An antibody Fv against a MerR-type helix-turn-helix protein

The surface covered by this binder was a patch of helices, loops and a short stretch of strand, where charged side chains lay among aromatic and aliphatic ones. It belonged to an HTH merR-type domain-containing protein from Phycisphaerae, and the sequence used may be just one domain of that protein. All structures and outcomes described here were computed, so they remain predictions that no measurement has verified.

Target sequence: MLTDNVIPRLTTPGVIARRLGQPLHRVLYVLRTRSYISPVAKAGTLRLYDSDAVSAVEQELVAIDAGNNGRDQGRSGKGDKK

Starting Fv: VH: EVQLVESGGGLIQPGGSLRLSCVVSGFTFSSYDFSWIRQAPGKGLEWVSVIDVRGYTNYADSVKGRFTISRDSSQNTLYLQMNSLRAEDTAVYYCARELFYDIAWGQGTLVTVSS VL: DIQMTQSPSPLSASVGDRVTITCQASQDIDIYVNWYQQKPGKAPKLLIHDASKLQAGVPSRFSGSGSGTDFTFTISSLQPEDIATYYCQQTFELPWTFGGGTKVEIK

Predicted structure:
């Protein structure tokens, strides 16, 4: 059923952190420093995001952790190219 | 030992171009975001640009369209290409790395833009 | 852009004095303030992140507090090696912006 004025689902940094199993401060760091991950709305200092942000934050944290430990990124052979 | 070493500064006429380099050692280059920050003689600090681990960039409005930040992980080097230089670009330029609260700065390189 | 207004500047104090520097943001920035120390001819050194969290190796006489728009940096007992210019920086939103600096001098 299509309805008029359906607002896309919004998520908070806290929800992103819970979904990813990550400390909130790591999620907030990514969101403050990765300008391509744009909030879709703001409420004071609280920034709100769409569902695509969850995947983007996860990718950034994987990249950060792989470099920090020296572990190979994408060694699993999934063929993902960036 | 963590080191960030800037080079490429010098004296240039208005409208000229320079490329700054920041060669790093003692840490994994690919893990960090990098920024350029500048300080005019006797003045405060001004953030110039950032490039993140995946290559996304951002710039201060005062340099947009004239400066380009880039990184080359094969050479452990951060760059700042500065075009259309103006007298107000005269400053010591620092490179800095950041990962969460792990922040370290180089010692800077002086750029003087003068007739 | 978020403006950071820092005071006093300059600041004269005696060795052993309690030194207090304030920084005011033009909007609510939660806790996202860093404090830097810069000695003449040197790069800035990060002392405090997220308003109050000391970096490793930073002496405990340095402290920070605040949230929202008003932030305070304190040296509990000024030492000769603390003569420097101190900067606040907001890290809430690009572009990152700094206060104008506070030069701490011995009177």
């Amino acid at each position: 059923m299509l309805t008029d004025n359906v607002i896309p689902r919004l998520t908070t940094p806290g929800v992103i952190a819970r979904r990813l199993g990550q400390p909130l401060h790591r999620v907030l760091y990514v969101l403050r420093t990765r300008s391509y991950i744009s909030p879709v709305a703001k409420a004071g200092t609280l920034r709100l995001y769409d569902s695509d942000a969850v995947s983007a934050v996860e990718q950034e944290l994987v990249a950060i952790d792989a470099g920090n430990n020296g572990r190979d990124q994408g060694r699993s052979g999934k063929g993902d190219k960036k | 030992e963590v080191q960030l070493v800037e080079s490429g500064g010098g004296l240039i006429q208005p409208g000229g171009s320079l490329r700054l380099s920041c060669v790093v050692s003692g840490f994994t280059f690919s893990s960090y975001d990098f920024s350029w920050i500048r300080q005019a003689p006797g003045k405060g600090l001004e953030w110039v640009s950032v490039i993140d681990v995946r290559g996304y960039t951002n710039y201060a409005d005062s340099v947009k369209g004239r400066f380009t930040i880039s990184r080359d992980s094969s050479q452990n080097t951060l760059y700042l290409q500065m075009n259309s230089l103006r007298a107000e670009d005269t400053a010591v330029y620092y490179c800095a790395r950041e990962l969460f609260y792990d922040i370290a700065w180089g010692q800077g390189t002086l750029v003087t833009v003068s007739s | 852009d978020i403006q950071m207004t820092q005071s006093p500047s300059p600041l004269s104090a005696s060795v052993g004095d309690r030194v207090t520097i304030t920084c005011q943001a033009s909007q609510d920035i939660d806790i996202y303030v860093n404090w830097y120390q810069q000695k003449p001819g040197k790069a800035p050194k990060l002392l405090i992140h997220d308003a109050s969290k000391l970096q490793a190796g930073v002496p405990s006489r340095f402290s920070g507090s605040g949230s929202g728009t008003d932030f305070t940096f304190t040296i509990s007992s000024l030492q000769p090696e603390d003569i420097a210019t101190y900067y606040c920086q907001q890290t809430f939103e690009l572009p990152w912006t700094f206060g104008g600096g506070t030069k701490v001098e011995i009177k």

Binder residues carry the prefix H: for the heavy chain or L: for the light chain, and target residues carry none. Numbering is sequential along each chain and follows no antibody scheme. Each mutant was built on the best design so far, called the parent, and compared with it.

Mutant 1. According to the structural model, H:T28V with H:F100P decreased binding to the target. In CDR-H3, the ring of H:F100 had rested against R26, Y29 and I64, whereas proline reached only H25 and Y29. In CDR-H1, threonine had grazed G67 and valine now leaned on N68. A few contacts formed elsewhere, but H:R54 lost its hydrogen bond to Y36 and H:E98 left Y29. Losing the broad aromatic surface was a plausible cause, though neither substitution was tested alone.

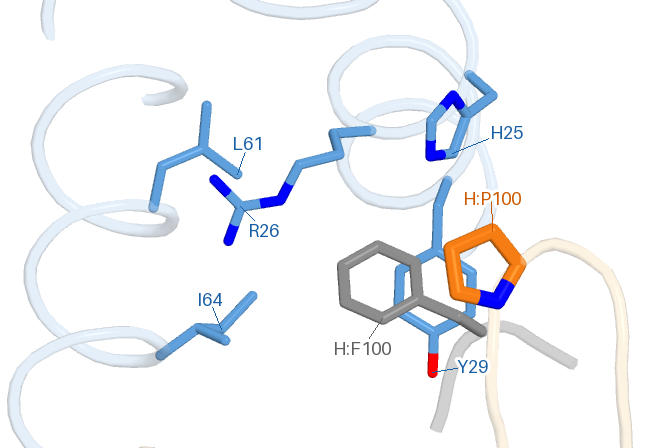
H:F100P beside target residues H25, R26, Y29, L61 and I64, with the old side chain gray, the new one orange and the target's residues blue. These views use one predicted model apiece and draw its polar contacts as dashes; the description keeps to bonds found in a majority of the models.

Mutant 2. When H:D33V, H:R54E, H:L99I and L:E93N were introduced, the predicted verdict was severe impairment. The model could not place this mutant with confidence. In the parent, H:D33 had formed a salt bridge with R34, H:R54 with E60, and L:E93 with K42 and R47, while H:L99 had only skimmed the target. The substitutions removed or reversed the charges behind those bridges, which probably mattered, but the blame could not be divided.

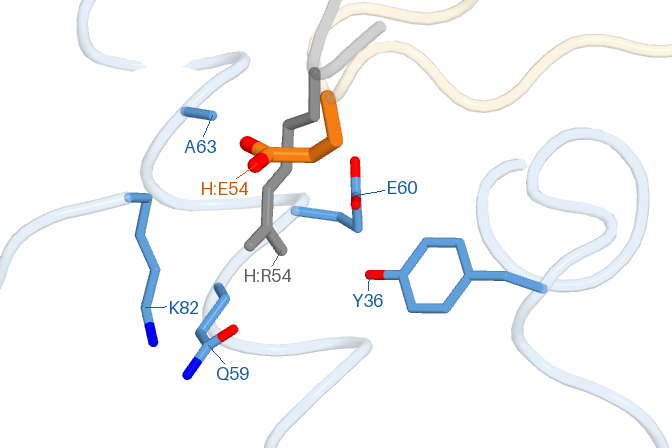
H:R54E near Y36, Q59, E60, A63 and K82, with the mutant laid onto the parent's pose.

Mutant 3. The H:R54L and L:L94I variant was predicted to bind about as tightly as the parent. In CDR-H2, arginine had hydrogen-bonded to Y36 and Q59 besides pairing with E60. Leucine, in a shifted pose, lay against Q59, E60 and A63, so nonpolar packing on this helix may have made up for the polar bonds. Either side chain at L:94 just brushed S35. The starting design stayed on as parent.

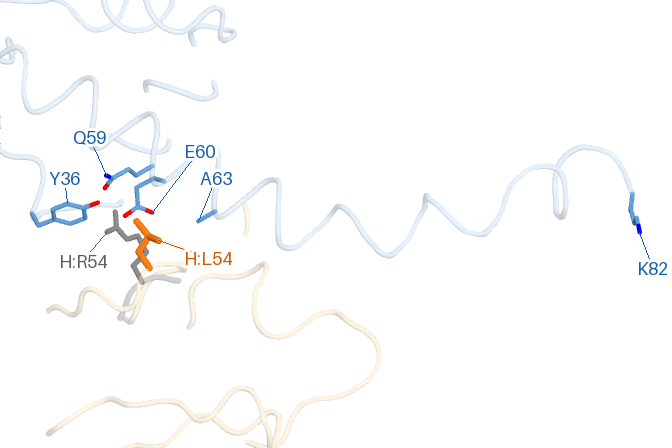
H:R54L with Y36, Q59, E60, A63 and K82.

Mutant 4. For H:F100N with H:Y101L, the computed result was a large loss of binding relative to the parent. No reliable pose emerged. H:Y101 had made only glancing contact with H25, so suspicion fell mainly on position 100, where a small polar amide would be a poor replacement for a ring spanning R26, Y29 and I64.

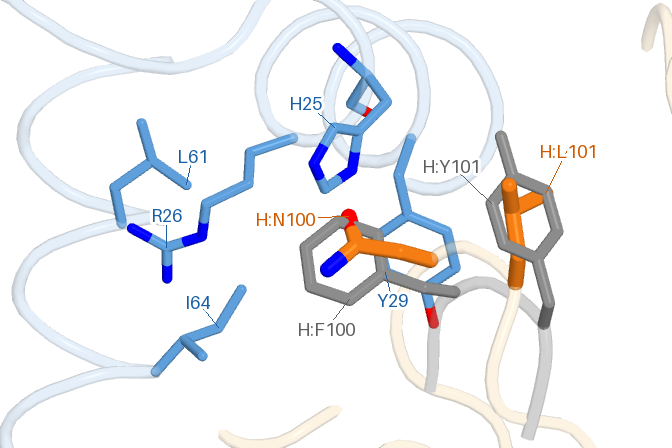
H:F100N and H:Y101L near H25, R26, Y29, L61 and I64.

Mutant 5. Next came the binder carrying H:D33W, which fell far below the parent in predicted binding. This single change in CDR-H1 left the model without a dependable pose. Aspartate had offered a compact negative charge to R34 in a target loop. Tryptophan could not form that salt bridge and may also have been too bulky.

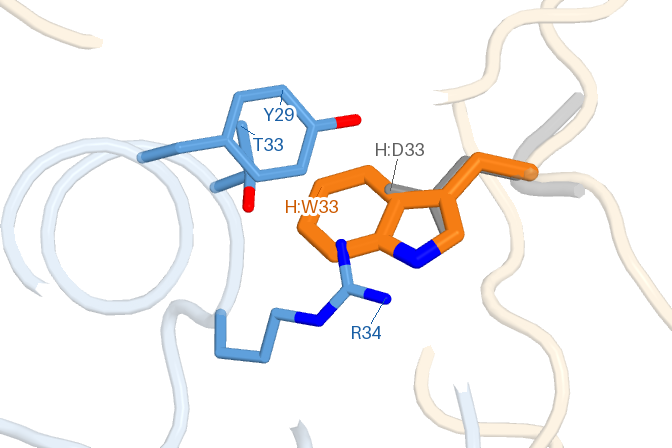
H:D33W near Y29, T33 and R34, with the mutant overlaid on the parent's pose.

Mutant 6. In the model, H:Y56R increased binding to the target. The CDR-H2 tyrosine had packed against Y36, and arginine kept that contact while adding a salt bridge to E60. The pose shifted, costing H:R54 its hydrogen bond to Y36 and its packing on E60. An extra positive charge likely suited this spot, where H:D52 sat uncomfortably close to the equally negative E60. This mutant became the parent.

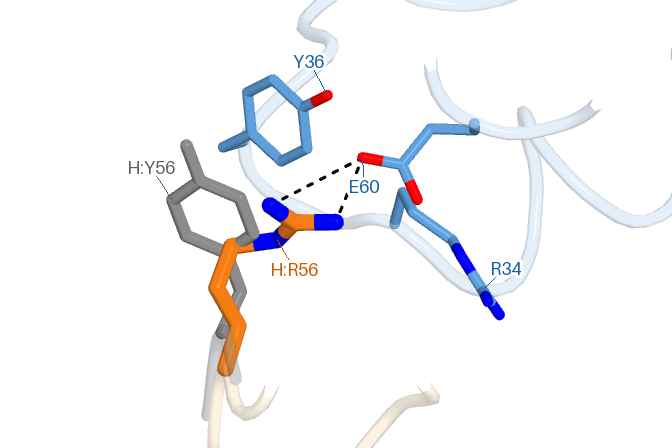
H:Y56R with R34, Y36 and E60.

Mutant 7. With H:D33V introduced by itself, the forecast for binding was a steep decline. In the new parent, aspartate both paired with R34 and hydrogen-bonded to Y29, while valine merely rested on T33. H:S31 also lost its hydrogen bonds to the backbone of G67 and N68, and new contacts elsewhere, including a salt bridge from H:E98 to R32, did not compensate. Since valine is small, the missing carboxylate was a likelier explanation than crowding.

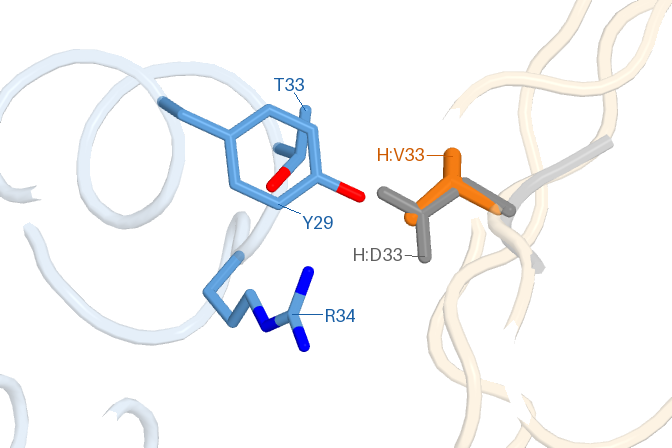
H:D33V near Y29, T33 and R34, with the parent laid onto the mutant's pose.

Mutant 8. The variant combining H:S31F, H:L99F, H:F100Y and L:T91P was expected to bind far less tightly than the parent. H:F99 extended from I64 to N68 and D72, H:Y100 added a hydrogen bond to D65, and L:P91 kept the backbone bond to R32. However, H:F31 simply lay on G67, without serine's hydrogen bonds to the target backbone, and H:R54 lost its salt bridge to E60. The added packing apparently could not repay these losses, though no single substitution could be blamed.

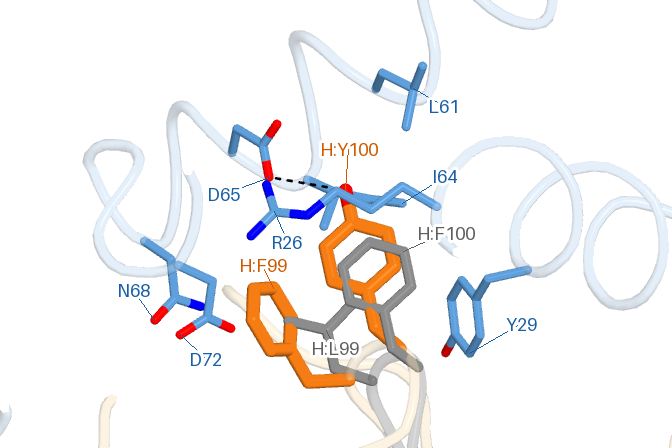
H:F100Y and H:L99F with R26, Y29, L61, I64, D65, N68 and D72.

Mutant 9. For L:F92A, the predicted result was rough parity with the parent in binding. This CDR-L3 phenylalanine had packed on T45 and R47, with a backbone hydrogen bond to R47. Alanine scarcely reached R32 and R47. The contacts did not explain why so little changed, and the substitution was not kept.

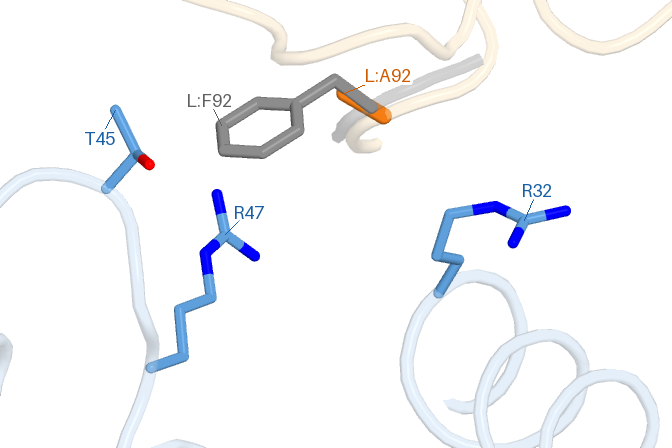
L:F92A with R32, T45 and R47.

Mutant 10. The binder carrying H:S31T, H:D33I, L:Y32H and L:F92N badly underperformed the parent in modelled binding. The pose shifted, and threonine touched G67 and N68 without serine's hydrogen bonds. Isoleucine sat on T33, giving up the links to Y29 and R34. In the light chain, histidine still packed on R32, and asparagine retained only the backbone bond to R47. Given the earlier single substitutions, losing H:D33 may have been enough to explain the drop.

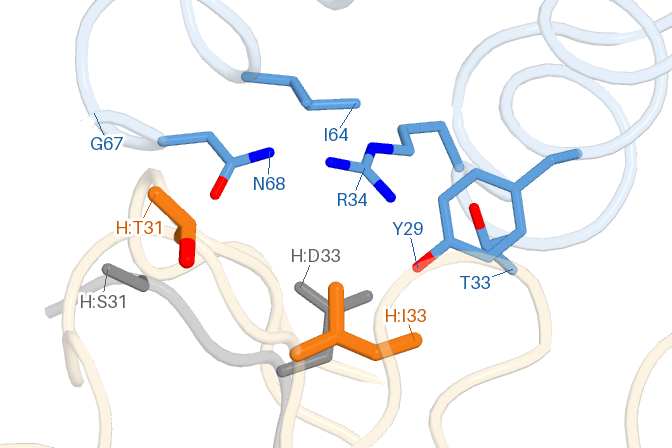
H:S31T and H:D33I near Y29, T33, R34, I64, G67 and N68.

Mutant 11. According to the model, L:D28A with L:F92W strengthened binding. In CDR-L1, alanine largely withdrew from T45, which aspartate had contacted. Tryptophan made the same contacts with T45 and R47 as phenylalanine had. Its larger ring may have covered them better, or removing the aspartate may have helped, but the contacts did not settle the matter. Both substitutions were carried forward.

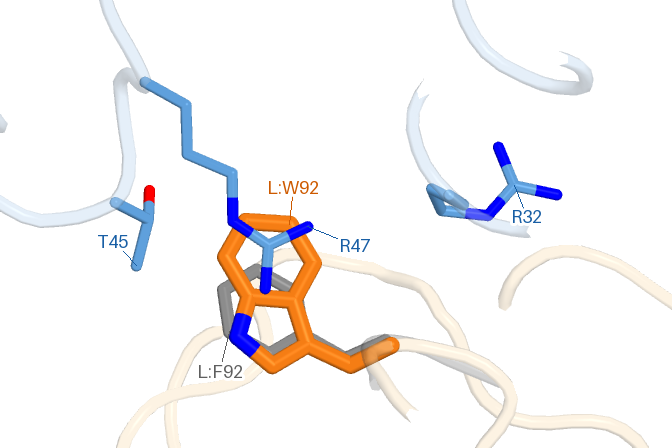
L:F92W with R32, T45 and R47.

Mutant 12. When H:D52A, H:R56F, H:E98R and L:D30Q went in together, the predicted verdict for binding was improvement. Alanine gave up most of the contact with R34 but removed the negative charge near E60. Phenylalanine traded the E60 salt bridge for packing across R34, S35 and Y36, and in the shifted pose H:R54 engaged Q59 and E60. In CDR-L1, where aspartate had hardly reached T45, glutamine hydrogen-bonded to its side chain and backbone. H:R98 kept glutamate's contacts with Y29, although it brought a like charge near R32. Relieved repulsion at E60 and the new contacts could all have contributed, and the whole set passed into the new parent.

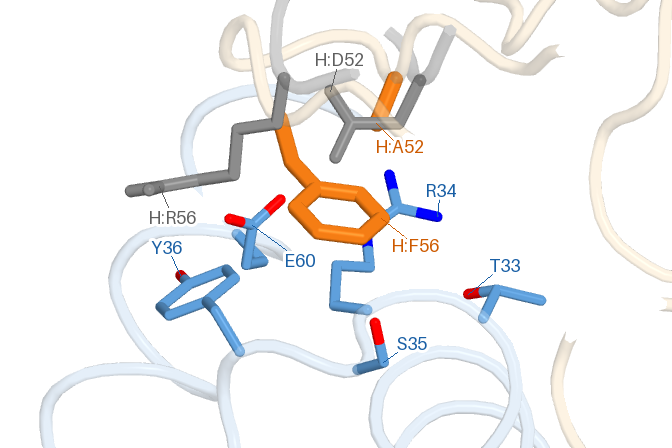
H:R56F and H:D52A with T33, R34, S35, Y36 and E60.

Mutant 13. Taken alone, H:D33M was predicted to bind far less tightly than the parent. The links to Y29 and R34 disappeared, and the Fv adopted a different pose, with methionine against E58, Q59 and V62. This suggested that the aspartate helped to fix the orientation of the whole binder.

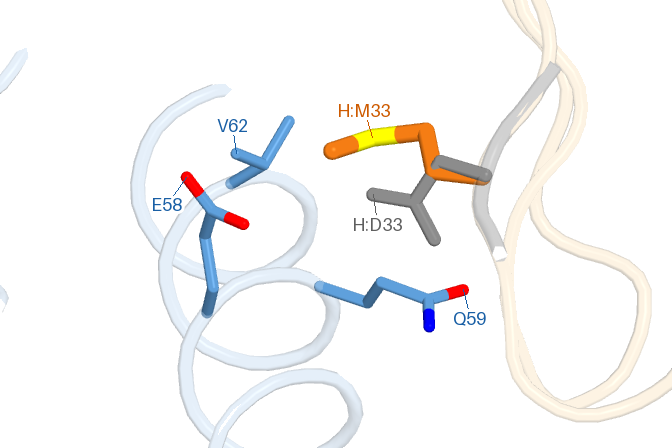
H:D33M near E58, Q59 and V62, with the parent overlaid on the mutant's pose.

Mutant 14. For H:G26K, computed binding came out about level with the parent. Neither glycine nor lysine made a lasting contact from this edge of CDR-H1, so the added charge presumably had no partner. The parent was retained.

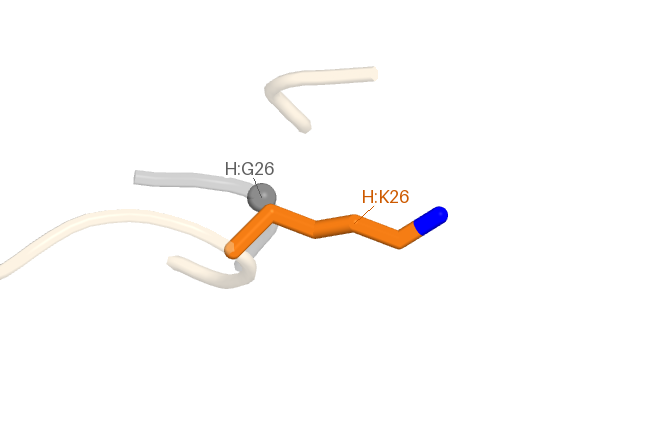
H:G26K, with no target residue close enough to be drawn.

Mutant 15. The binder carrying H:F56H and H:N58L trailed the parent in predicted binding. Histidine touched only Y36, where phenylalanine had also covered R34 and S35. Leucine could not reproduce asparagine's hydrogen bond to S35. Both changes appeared to loosen the hold of CDR-H2 on this loop, and their effects were not separated.

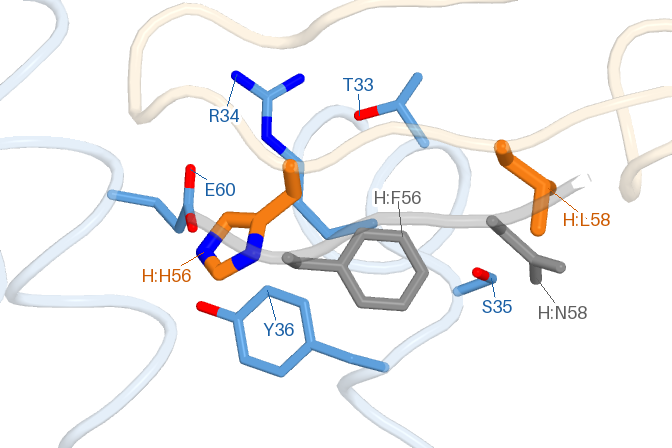
H:F56H and H:N58L with T33, R34, S35, Y36 and E60.

The best design overall was mutant 12, which had a confidently modelled interface and was predicted to bind far better than the start. It differed from the start by H:D52A, H:Y56F, H:E98R, L:D28A, L:D30Q and L:F92W.

Final Fv: VH: EVQLVESGGGLIQPGGSLRLSCVVSGFTFSSYDFSWIRQAPGKGLEWVSVIAVRGFTNYADSVKGRFTISRDSSQNTLYLQMNSLRAEDTAVYYCARRLFYDIAWGQGTLVTVSS VL: DIQMTQSPSPLSASVGDRVTITCQASQAIQIYVNWYQQKPGKAPKLLIHDASKLQAGVPSRFSGSGSGTDFTFTISSLQPEDIATYYCQQTWELPWTFGGGTKVEIK

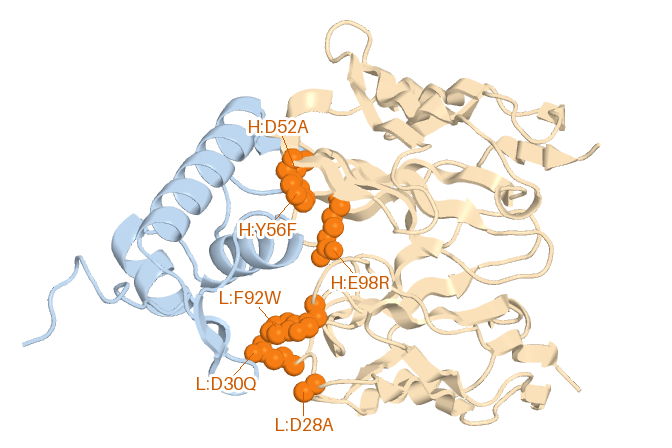
The whole final complex, with the target pale blue, the binder pale orange and the side chains that differ from the start as orange spheres.

What the predictions favored most clearly was aspartate at H:33, facing R34 and Y29. Every replacement tried there was hydrophobic, and every one came with a large loss. With weaker evidence from combined substitutions, they favored phenylalanine at H:100 against R26 and Y29, serine at H:31 for the backbone of G67 and N68, and asparagine at H:58 for S35.

Near E60, the predictions favored arginine over tyrosine at H:56 while H:D52 was present, and the best design paired phenylalanine there with alanine at H:52. H:54 appeared to accept arginine or leucine. Around T45 and R47, the preferred combination was alanine at L:28, glutamine at L:30 and tryptophan at L:92, with the salt bridge from L:E93 retained. The changes they argued against were removing the carboxylate opposite R34 and, more tentatively, placing acids near E60, shrinking the ring at H:100, or trading hydrogen bonds to the target's backbone and loops for bulk.